Mutations in a minibinder against single-stranded DNA-binding protein

The target is single-stranded DNA-binding protein: MAGVNKVMIIGHLGQDPELRTMQNGEGVCSMSVATSESWTDQAGNKVTRTEWHKIVMYRKLAEIAGKYLRKGSQVYIEGKLQTRKWTDQNGVERYVTEIIASSMNMLGGSNQNQAQNNAGKQNESQNNQVMTEEEAREARQVQNNFDDDIPF

The starting binder is: GPLELNEFMRQNIEQNIRIAARLGEMLANAPGEEREAMAKLFRLHSEGLARSMAEYRERSAALQ

Co-folded model of the target and the binder:
Amino acid sequence: MAGVNKVMIIGHLGQDPELRTMQNGEGVCSMSVATSESWTDQAGNKVTRTEWHKIVMYRKLAEIAGKYLRKGSQVYIEGKLQTRKWTDQNGVERYVTEIIASSMNMLGGSNQNQAQNNAGKQNESQNNQVMTEEEAREARQVQNNFDDDIPF
Amino acid sequence: GPLELNEFMRQNIEQNIRIAARLGEMLANAPGEEREAMAKLFRLHSEGLARSMAEYRERSAALQ
Repeated sequence: MAGVNKVMIIGHLGQDPELRTMQNGEGVCSMSVATSESWTDQAGNKVTRTEWHKIVMYRKLAEIAGKYLRKGSQVYIEGKLQTRKWTDQNGVERYVTEIIASSMNMLGGSNQNQAQNNAGKQNESQNNQVMTEEEAREARQVQNNFDDDIPF
Repeated sequence: GPLELNEFMRQNIEQNIRIAARLGEMLANAPGEEREAMAKLFRLHSEGLARSMAEYRERSAALQ
């Protein structure tokens, strides 16, 4: 039975990526990326919930990530969920769900000002508008022949 | 070196422009329940791309 397994996230690295080399010489990079949501609860307090995603990438993507990404980098990730089993030091089987990245792209803001980002997010409810047809058409216009630069 | 980094930034921007076009099409075609999430994804990506382009222009000018 066919299915779809696709994940897209935008978030920030919590620590520098961990780059490793497999025996066949290919790179493997793992990182933790935070995504956060904020809202105001009934008492008027701002509440933030942060979800940590484990990202794994291989080969050229891993080498690029290890070279250019640092703690605080903002990234766009496309990939798929994969759950793997491992045995901890006490012999207990554990499961971890990871995102296996097929695409990773750096977004600006490696030296970002958190106050500026928070101010923009505070206005989201007032700016929570559906994208106009003009914005969608303009986004399509910038794309002409990029298929050779995308792995899939 | 600095030329290698600048070429990486240029390629990263080109790939992000293609991604933005795809996200824009997904948003334009999104059913009502999904449009808010897709709009946020598109907006965050677009804001990040704009910052990347500004950084690239500043870095490229400094190399002159």

All structures and outcomes here are computed rather than measured, with each effect drawn from a comparison of predicted interfaces.

1. For valine in place of Arg18, in the binder's first helix, predicted binding to the target is about steady. Arginine lies against the target's Gln143 and Phe146, while the shorter valine finds no lasting partner. The binder repositions, bringing its Arg10 and Glu14 against target Phe152 and its Ala20 against target Phe146, which may offset the loss. The starting design remains the running best.

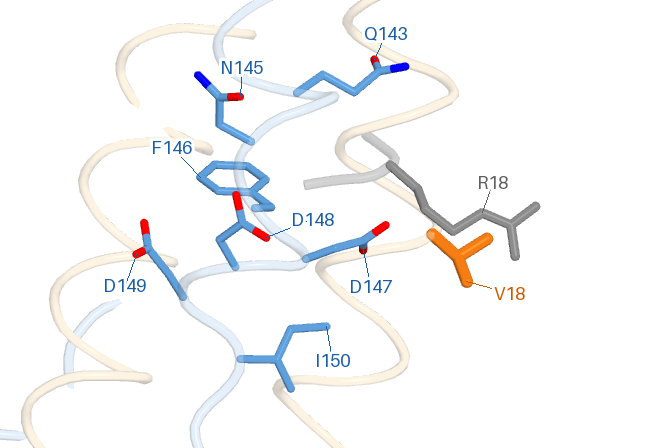
Valine (orange) in place of Arg18 (gray), with target residues in blue, including Gln143, Phe146 and Ile150. Only one of the repeated predictions is pictured each time, with dashes for its possible hydrogen bonds; the description keeps to bonds found in a majority of the models.

2. It would seem that methionine in place of Leu5, early in the first helix, leaves predicted affinity for the target higher. Both side chains rest on the target's Tyr68, though the pose moves. The longer, more flexible methionine may fit the aromatic ring better, but the contacts alone do not explain the gain. This mutant becomes the running best.

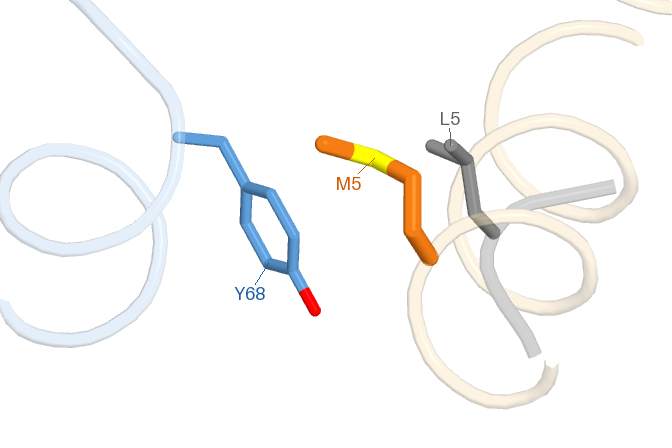
Methionine in place of Leu5, beside target Tyr68.

3. The effect of threonine in place of Gln15 on modelled binding, judged against the running best, is a large reduction. Glutamine reaches from the first helix to hydrogen bond with the target's Asn105, and with threonine the binder cannot be placed reliably. A short, beta-branched side chain probably lacks the reach for this polar patch and suits a helix less well. Gln15 stays.

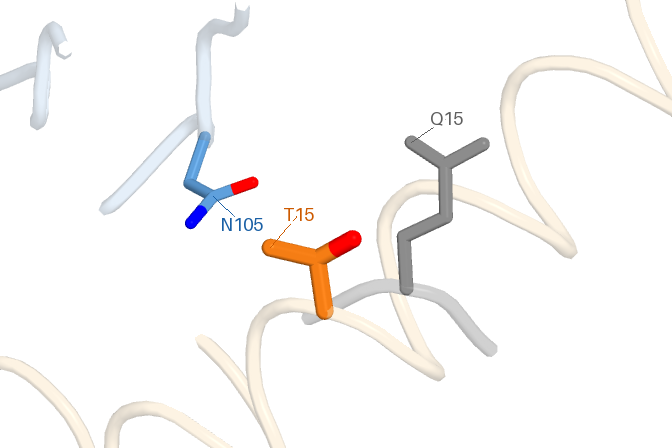
Threonine in place of Gln15, with target Asn105.

4. Within the binder's second helix, leucine in place of Arg57 decreases computed affinity for the target. Arginine donates a hydrogen bond to the backbone of target Asp149 and leans on target Pro151. Leucine has no side-chain donor and holds no consistent contact in the altered pose, so the mutation likely loosens a hold on the target's C-terminal tail. It is dropped.

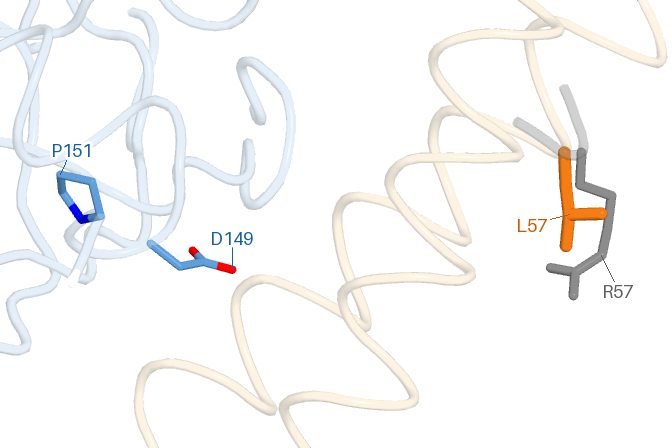
Leucine in place of Arg57, with target Asp149 and Pro151.

5. For the mutant with phenylalanine in place of Ser46, the predicted strength of binding shrinks sharply. This second-helix serine only grazes the target's Val142 and Phe146. Although those neighbors are hydrophobic, phenylalanine makes no stable contact with the target, and the complex rearranges. There may be room here for only a small side chain, and serine is kept.

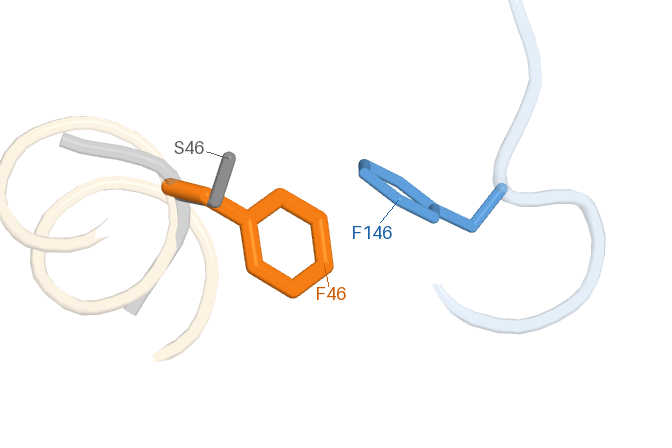
Phenylalanine in place of Ser46, with target Phe146 and the previous binder superimposed on the mutant's pose.

6. Against the target, the form with histidine in place of Arg51 is predicted to perform worse than the running best. From the second helix, arginine hydrogen bonds to target Gln74 and lies against target Gly108. Histidine keeps only the latter contact, probably because it is shorter. As the pose adjusts, binder His45 meets target Leu107, but binder Glu55 loses its hydrogen bond to the backbone of target Gly109. The added packing apparently does not repay the lost bonds, and Arg51 stays.

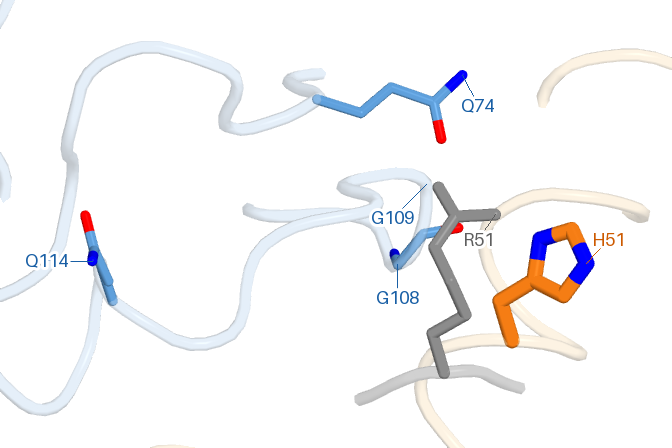
Histidine in place of Arg51, with target Gln74, Gly108, Gly109 and Gln114.

7. For tryptophan in place of Ile13, in the first helix, expected binding to the target is lower. Isoleucine sits against the target's last residue, Phe152, whereas tryptophan settles on nothing. In the changed pose, binder His45 gains contact with target Leu107, but binder Asn16 comes off target Asn105 and binder Ser52 loses its hydrogen bond to the backbone of target Gly108. The bulky ring seems to disturb the interface well beyond its own site, and the mutation is not kept.

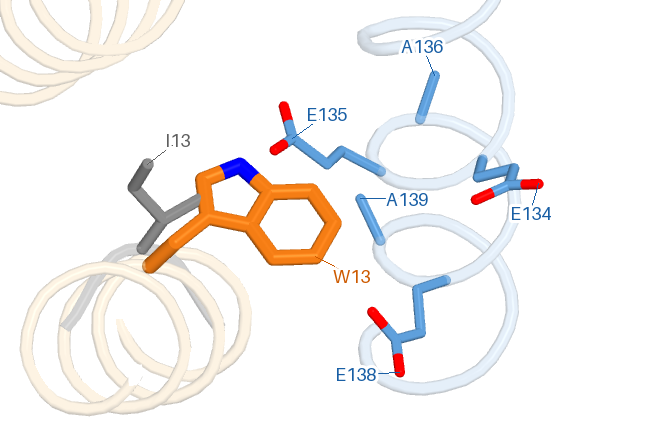
Tryptophan in place of Ile13, with target residues including Glu134, Glu135 and Glu138, and the previous binder overlaid on the mutant's pose.

8. It would seem that leucine in place of Gly48 leaves modelled affinity for the target far lower. At this glycine, the second helix comes close enough to target Gly108 for their backbones to hydrogen bond. The mutant yields no trustworthy bound arrangement. Such a close approach probably leaves no space for a leucine side chain, and glycine is retained.

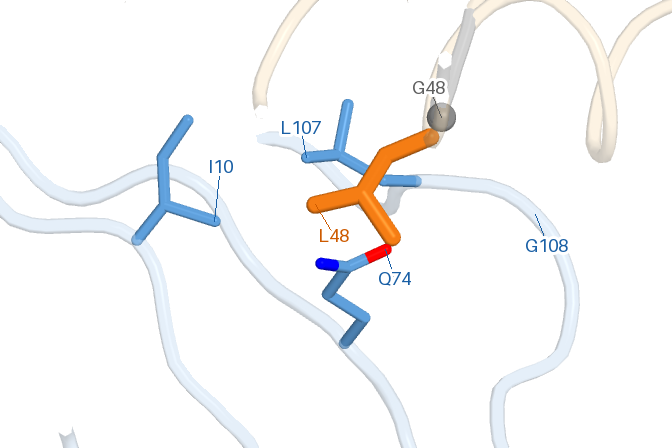
Leucine in place of Gly48, superimposed on the earlier pose, with target Ile10, Gln74, Leu107 and Gly108.

9. The effect of glutamate in place of Arg22 on predicted binding is a steep reduction from the running best. Arginine, on the first helix, forms a salt bridge with Glu78 on one of the target's strands. With the charge reversed, the binder's position becomes uncertain. Loss of the salt bridge is the likely cause, perhaps compounded by repulsion between the carboxylates. The mutation is discarded.

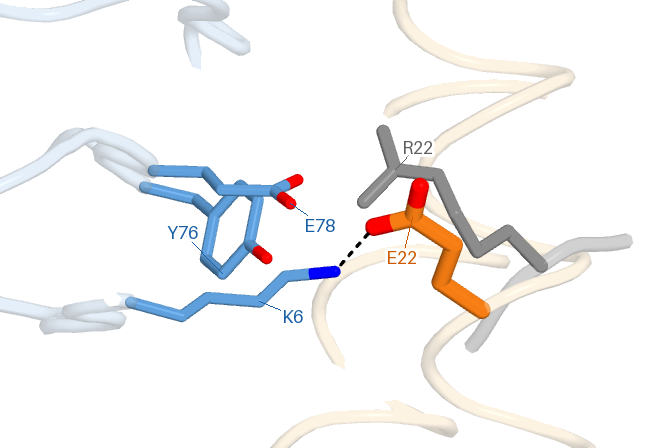
Glutamate in place of Arg22, with target Lys6, Tyr76 and Glu78.

10. Within the binder's first helix, methionine in place of Ile17 decreases expected affinity for the target. In the running best, isoleucine nestles against Ile150 of the target's tail. Methionine keeps no regular contact, and the binder sits differently. Both residues are hydrophobic, which suggests that the compact, branched shape is what matters here. Ile17 stays.

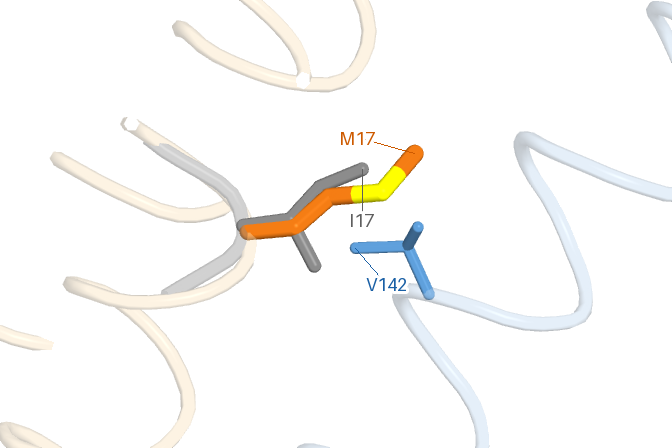
Methionine in place of Ile17, with target Val142 and the previous binder aligned to the mutant's pose.

11. For the mutant with tryptophan in place of Leu49, in the second helix, the computed strength of binding shrinks. Leucine presses against target Phe146, while tryptophan merely brushes target Leu107 in a displaced pose. Binder Leu23 picks up target Tyr76, but binder Asn16 no longer lies against target Asn105. The indole may be too large for the space that leucine fills, and leucine is kept.

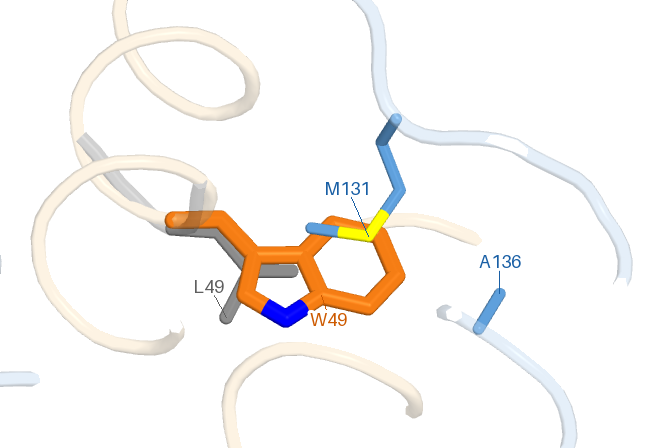
Tryptophan in place of Leu49, with target Met131 and Ala136 and the previous binder overlaid on the mutant's pose.

12. Against the target, the form with threonine in place of Ala21 is modelled as performing worse than the running best. Alanine, in the first helix, makes only glancing contact with target Gln143. Threonine has no dependable contact, and the pose changes. So small a loss explains little, though threonine's extra bulk or weaker preference for helices could contribute. Ala21 stays.

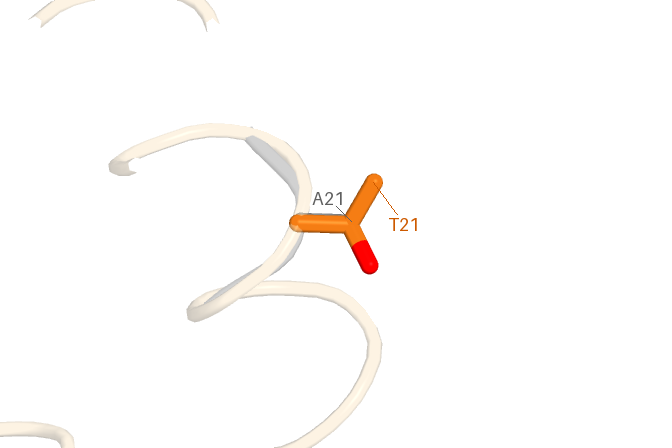
Threonine in place of Ala21, with the previous binder superimposed on the mutant's pose and no target residue near enough to draw.

13. For leucine in place of Arg22, predicted binding to the target is much lower. Leucine cannot form the salt bridge to target Glu78, and no convincing complex emerges. Since a neutral residue also fares badly here, repulsion is not needed to explain the glutamate result. The common factor appears to be the loss of a long, positively charged side chain, and arginine remains.

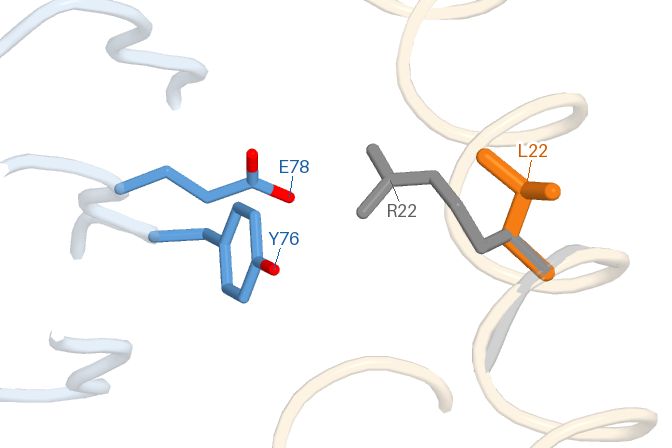
Leucine in place of Arg22, superimposed on the earlier pose, with target Tyr76 and Glu78.

14. It would seem that glycine in place of Asn16, midway along the first helix, leaves predicted affinity for the target far higher. Asparagine lies against target Asn105 and hydrogen bonds to the backbone of target Met106, whereas glycine only skims Asn105. However, binder Asn12 now hydrogen bonds to target Asn105 through both backbone and side chain, and binder Gln15 moves its hydrogen bond from target Asn105 to target Ser103. Glycine usually costs a helix some stability, but removing the side chain may let its neighbors fit this strand more closely. The mutant, carrying Met5 and Gly16, becomes the running best.

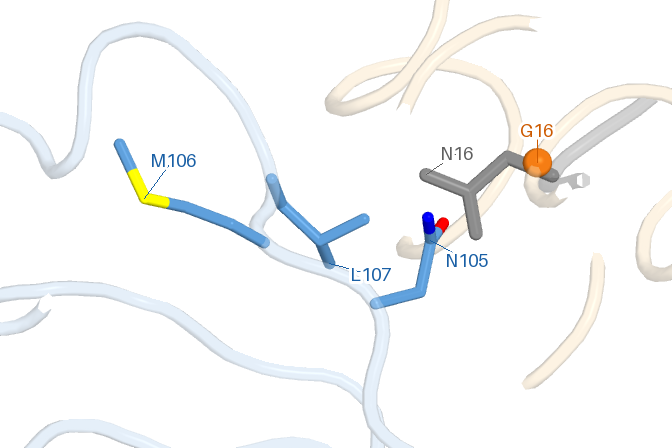
Glycine in place of Asn16, with target Asn105, Met106 and Leu107.

15. The effect of glutamine in place of Asn6 on computed binding, judged against the running best, is roughly neutral. Neither amide engages the target consistently from this early position in the first helix, so an extra methylene presumably has little to alter. The running best is unchanged.

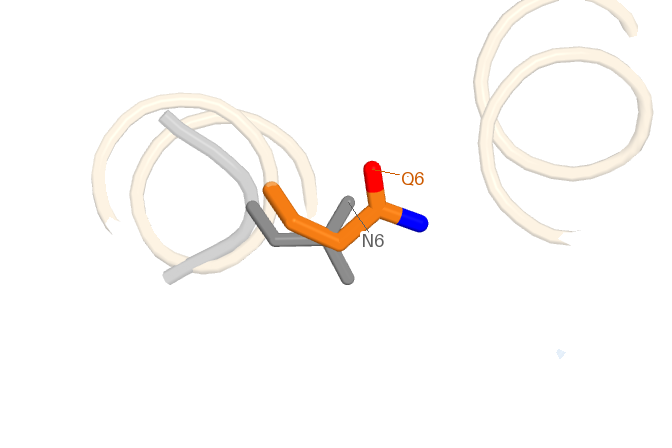
Glutamine in place of Asn6, with no target residue near enough to draw.

16. Within the binder, glutamate in place of Gln15 does not appreciably alter predicted affinity for the target. The hydrogen bond to target Ser103 gives way to light contact with target Ser103, Met104 and Asn105, so that bond seems dispensable. Glutamate preserves glutamine's length and shape, which may be why it is tolerated where threonine is not, although the threonine mutant has Asn16 next door and this one has Gly16. Glutamine is kept.

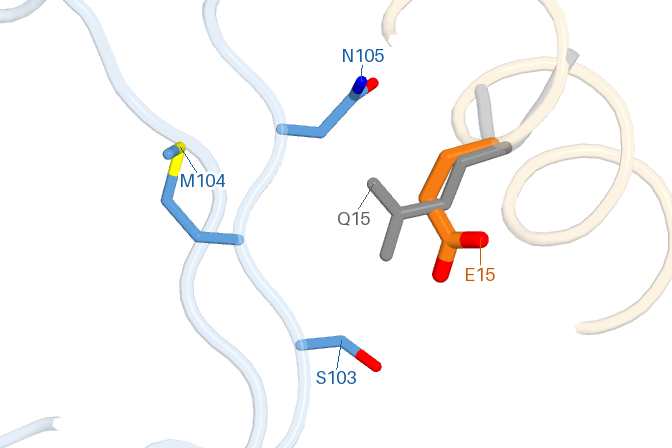
Glutamate in place of Gln15, with target Ser103, Met104 and Asn105.

17. For the mutant with tyrosine in place of Asn12, the modelled strength of binding shrinks greatly. This first-helix asparagine hydrogen bonds to target Asn105 and to the backbone of target Met106, on which it also rests. With tyrosine, the binder has no well-defined place on the target. A large ring probably can neither fit this close junction nor reproduce the amide's hydrogen bonding, and Asn12 stays.

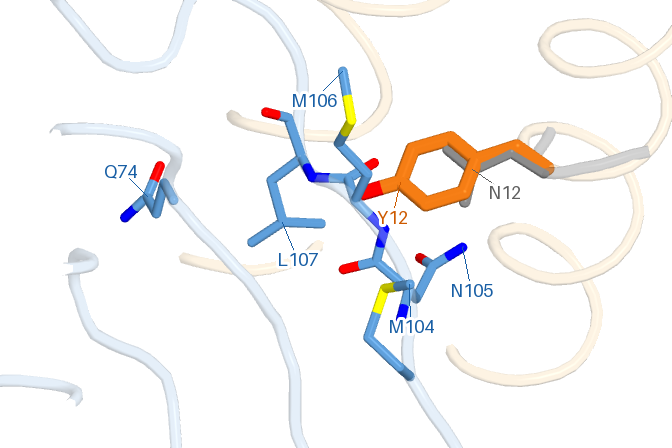
Tyrosine in place of Asn12, superimposed on the earlier pose, with target residues including Gln74, Asn105 and Met106.

18. Against the target, the form with glutamine in place of Arg43 is expected to perform on a par with the running best. Arginine, on the second helix, just reaches target Asn127, and glutamine has no persistent contact. This arginine forms no salt bridge with the target, which may explain why its charge can be spared. The mutation is not carried forward.

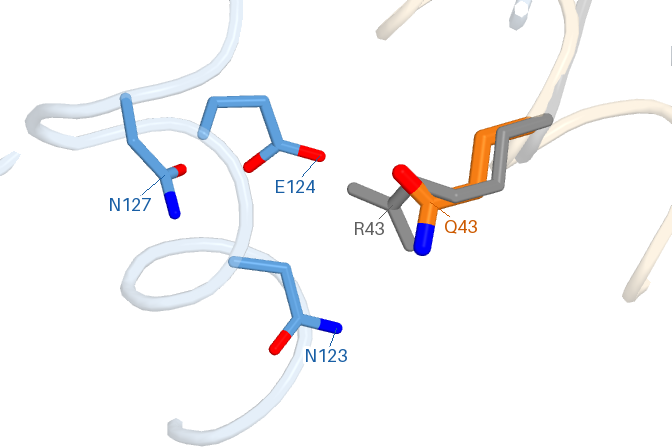
Glutamine in place of Arg43, with target Asn123, Glu124 and Asn127.

The best design overall has methionine in place of Leu5 and glycine in place of Asn16, and is predicted to bind far better than the start, with a confidently modelled interface. Its sequence is: GPLEMNEFMRQNIEQGIRIAARLGEMLANAPGEEREAMAKLFRLHSEGLARSMAEYRERSAALQ

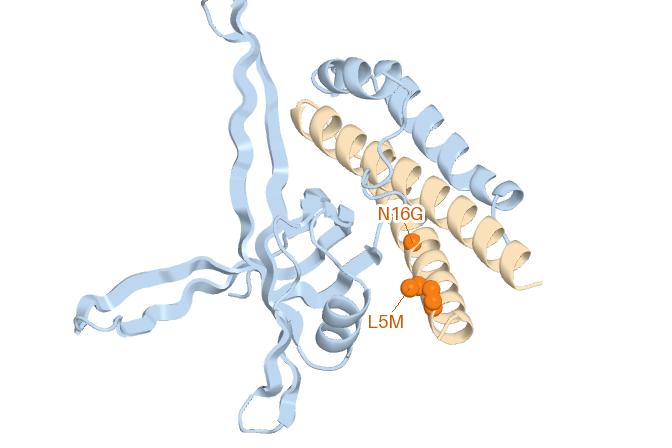
The final complex, with the target in pale blue, the binder in pale orange and the mutated positions, Met5 and Gly16, marked by orange spheres.

The predictions favor a binder that fits closely against the target's strand and loop from Ser103 to Gly109. That means glycine at binder positions 16 and 48, a small hydrogen-bonding amide at 12, and glutamine or glutamate at 15, the latter tried only alongside Gly16. They also favor arginine where it has a definite partner: above all binder Arg22 with target Glu78, then binder Arg51 with target Gln74 and binder Arg57 with the backbone of target Asp149.

Around these polar contacts, medium-sized hydrophobic side chains are favored. Binder Met5 meets target Tyr68, while binder Ile13, Ile17 and Leu49 are preferred to the replacements tried near the target's C-terminal end. In the final model, binder Phe8 also covers target Ile64, Tyr68 and Met106, and binder Ile19, Leu23, Met26, Leu41 and Leu44 cover the patch formed by target Met8, Ile10 and Tyr76, though no mutant tests them.

Binder positions 6, 18 and 43 each tolerate the one substitution tried. The predictions argue against large aromatics at binder positions 12, 13, 46 and 49, threonine at 15 or 21, added bulk at 48, and loss of the positive charge at 22.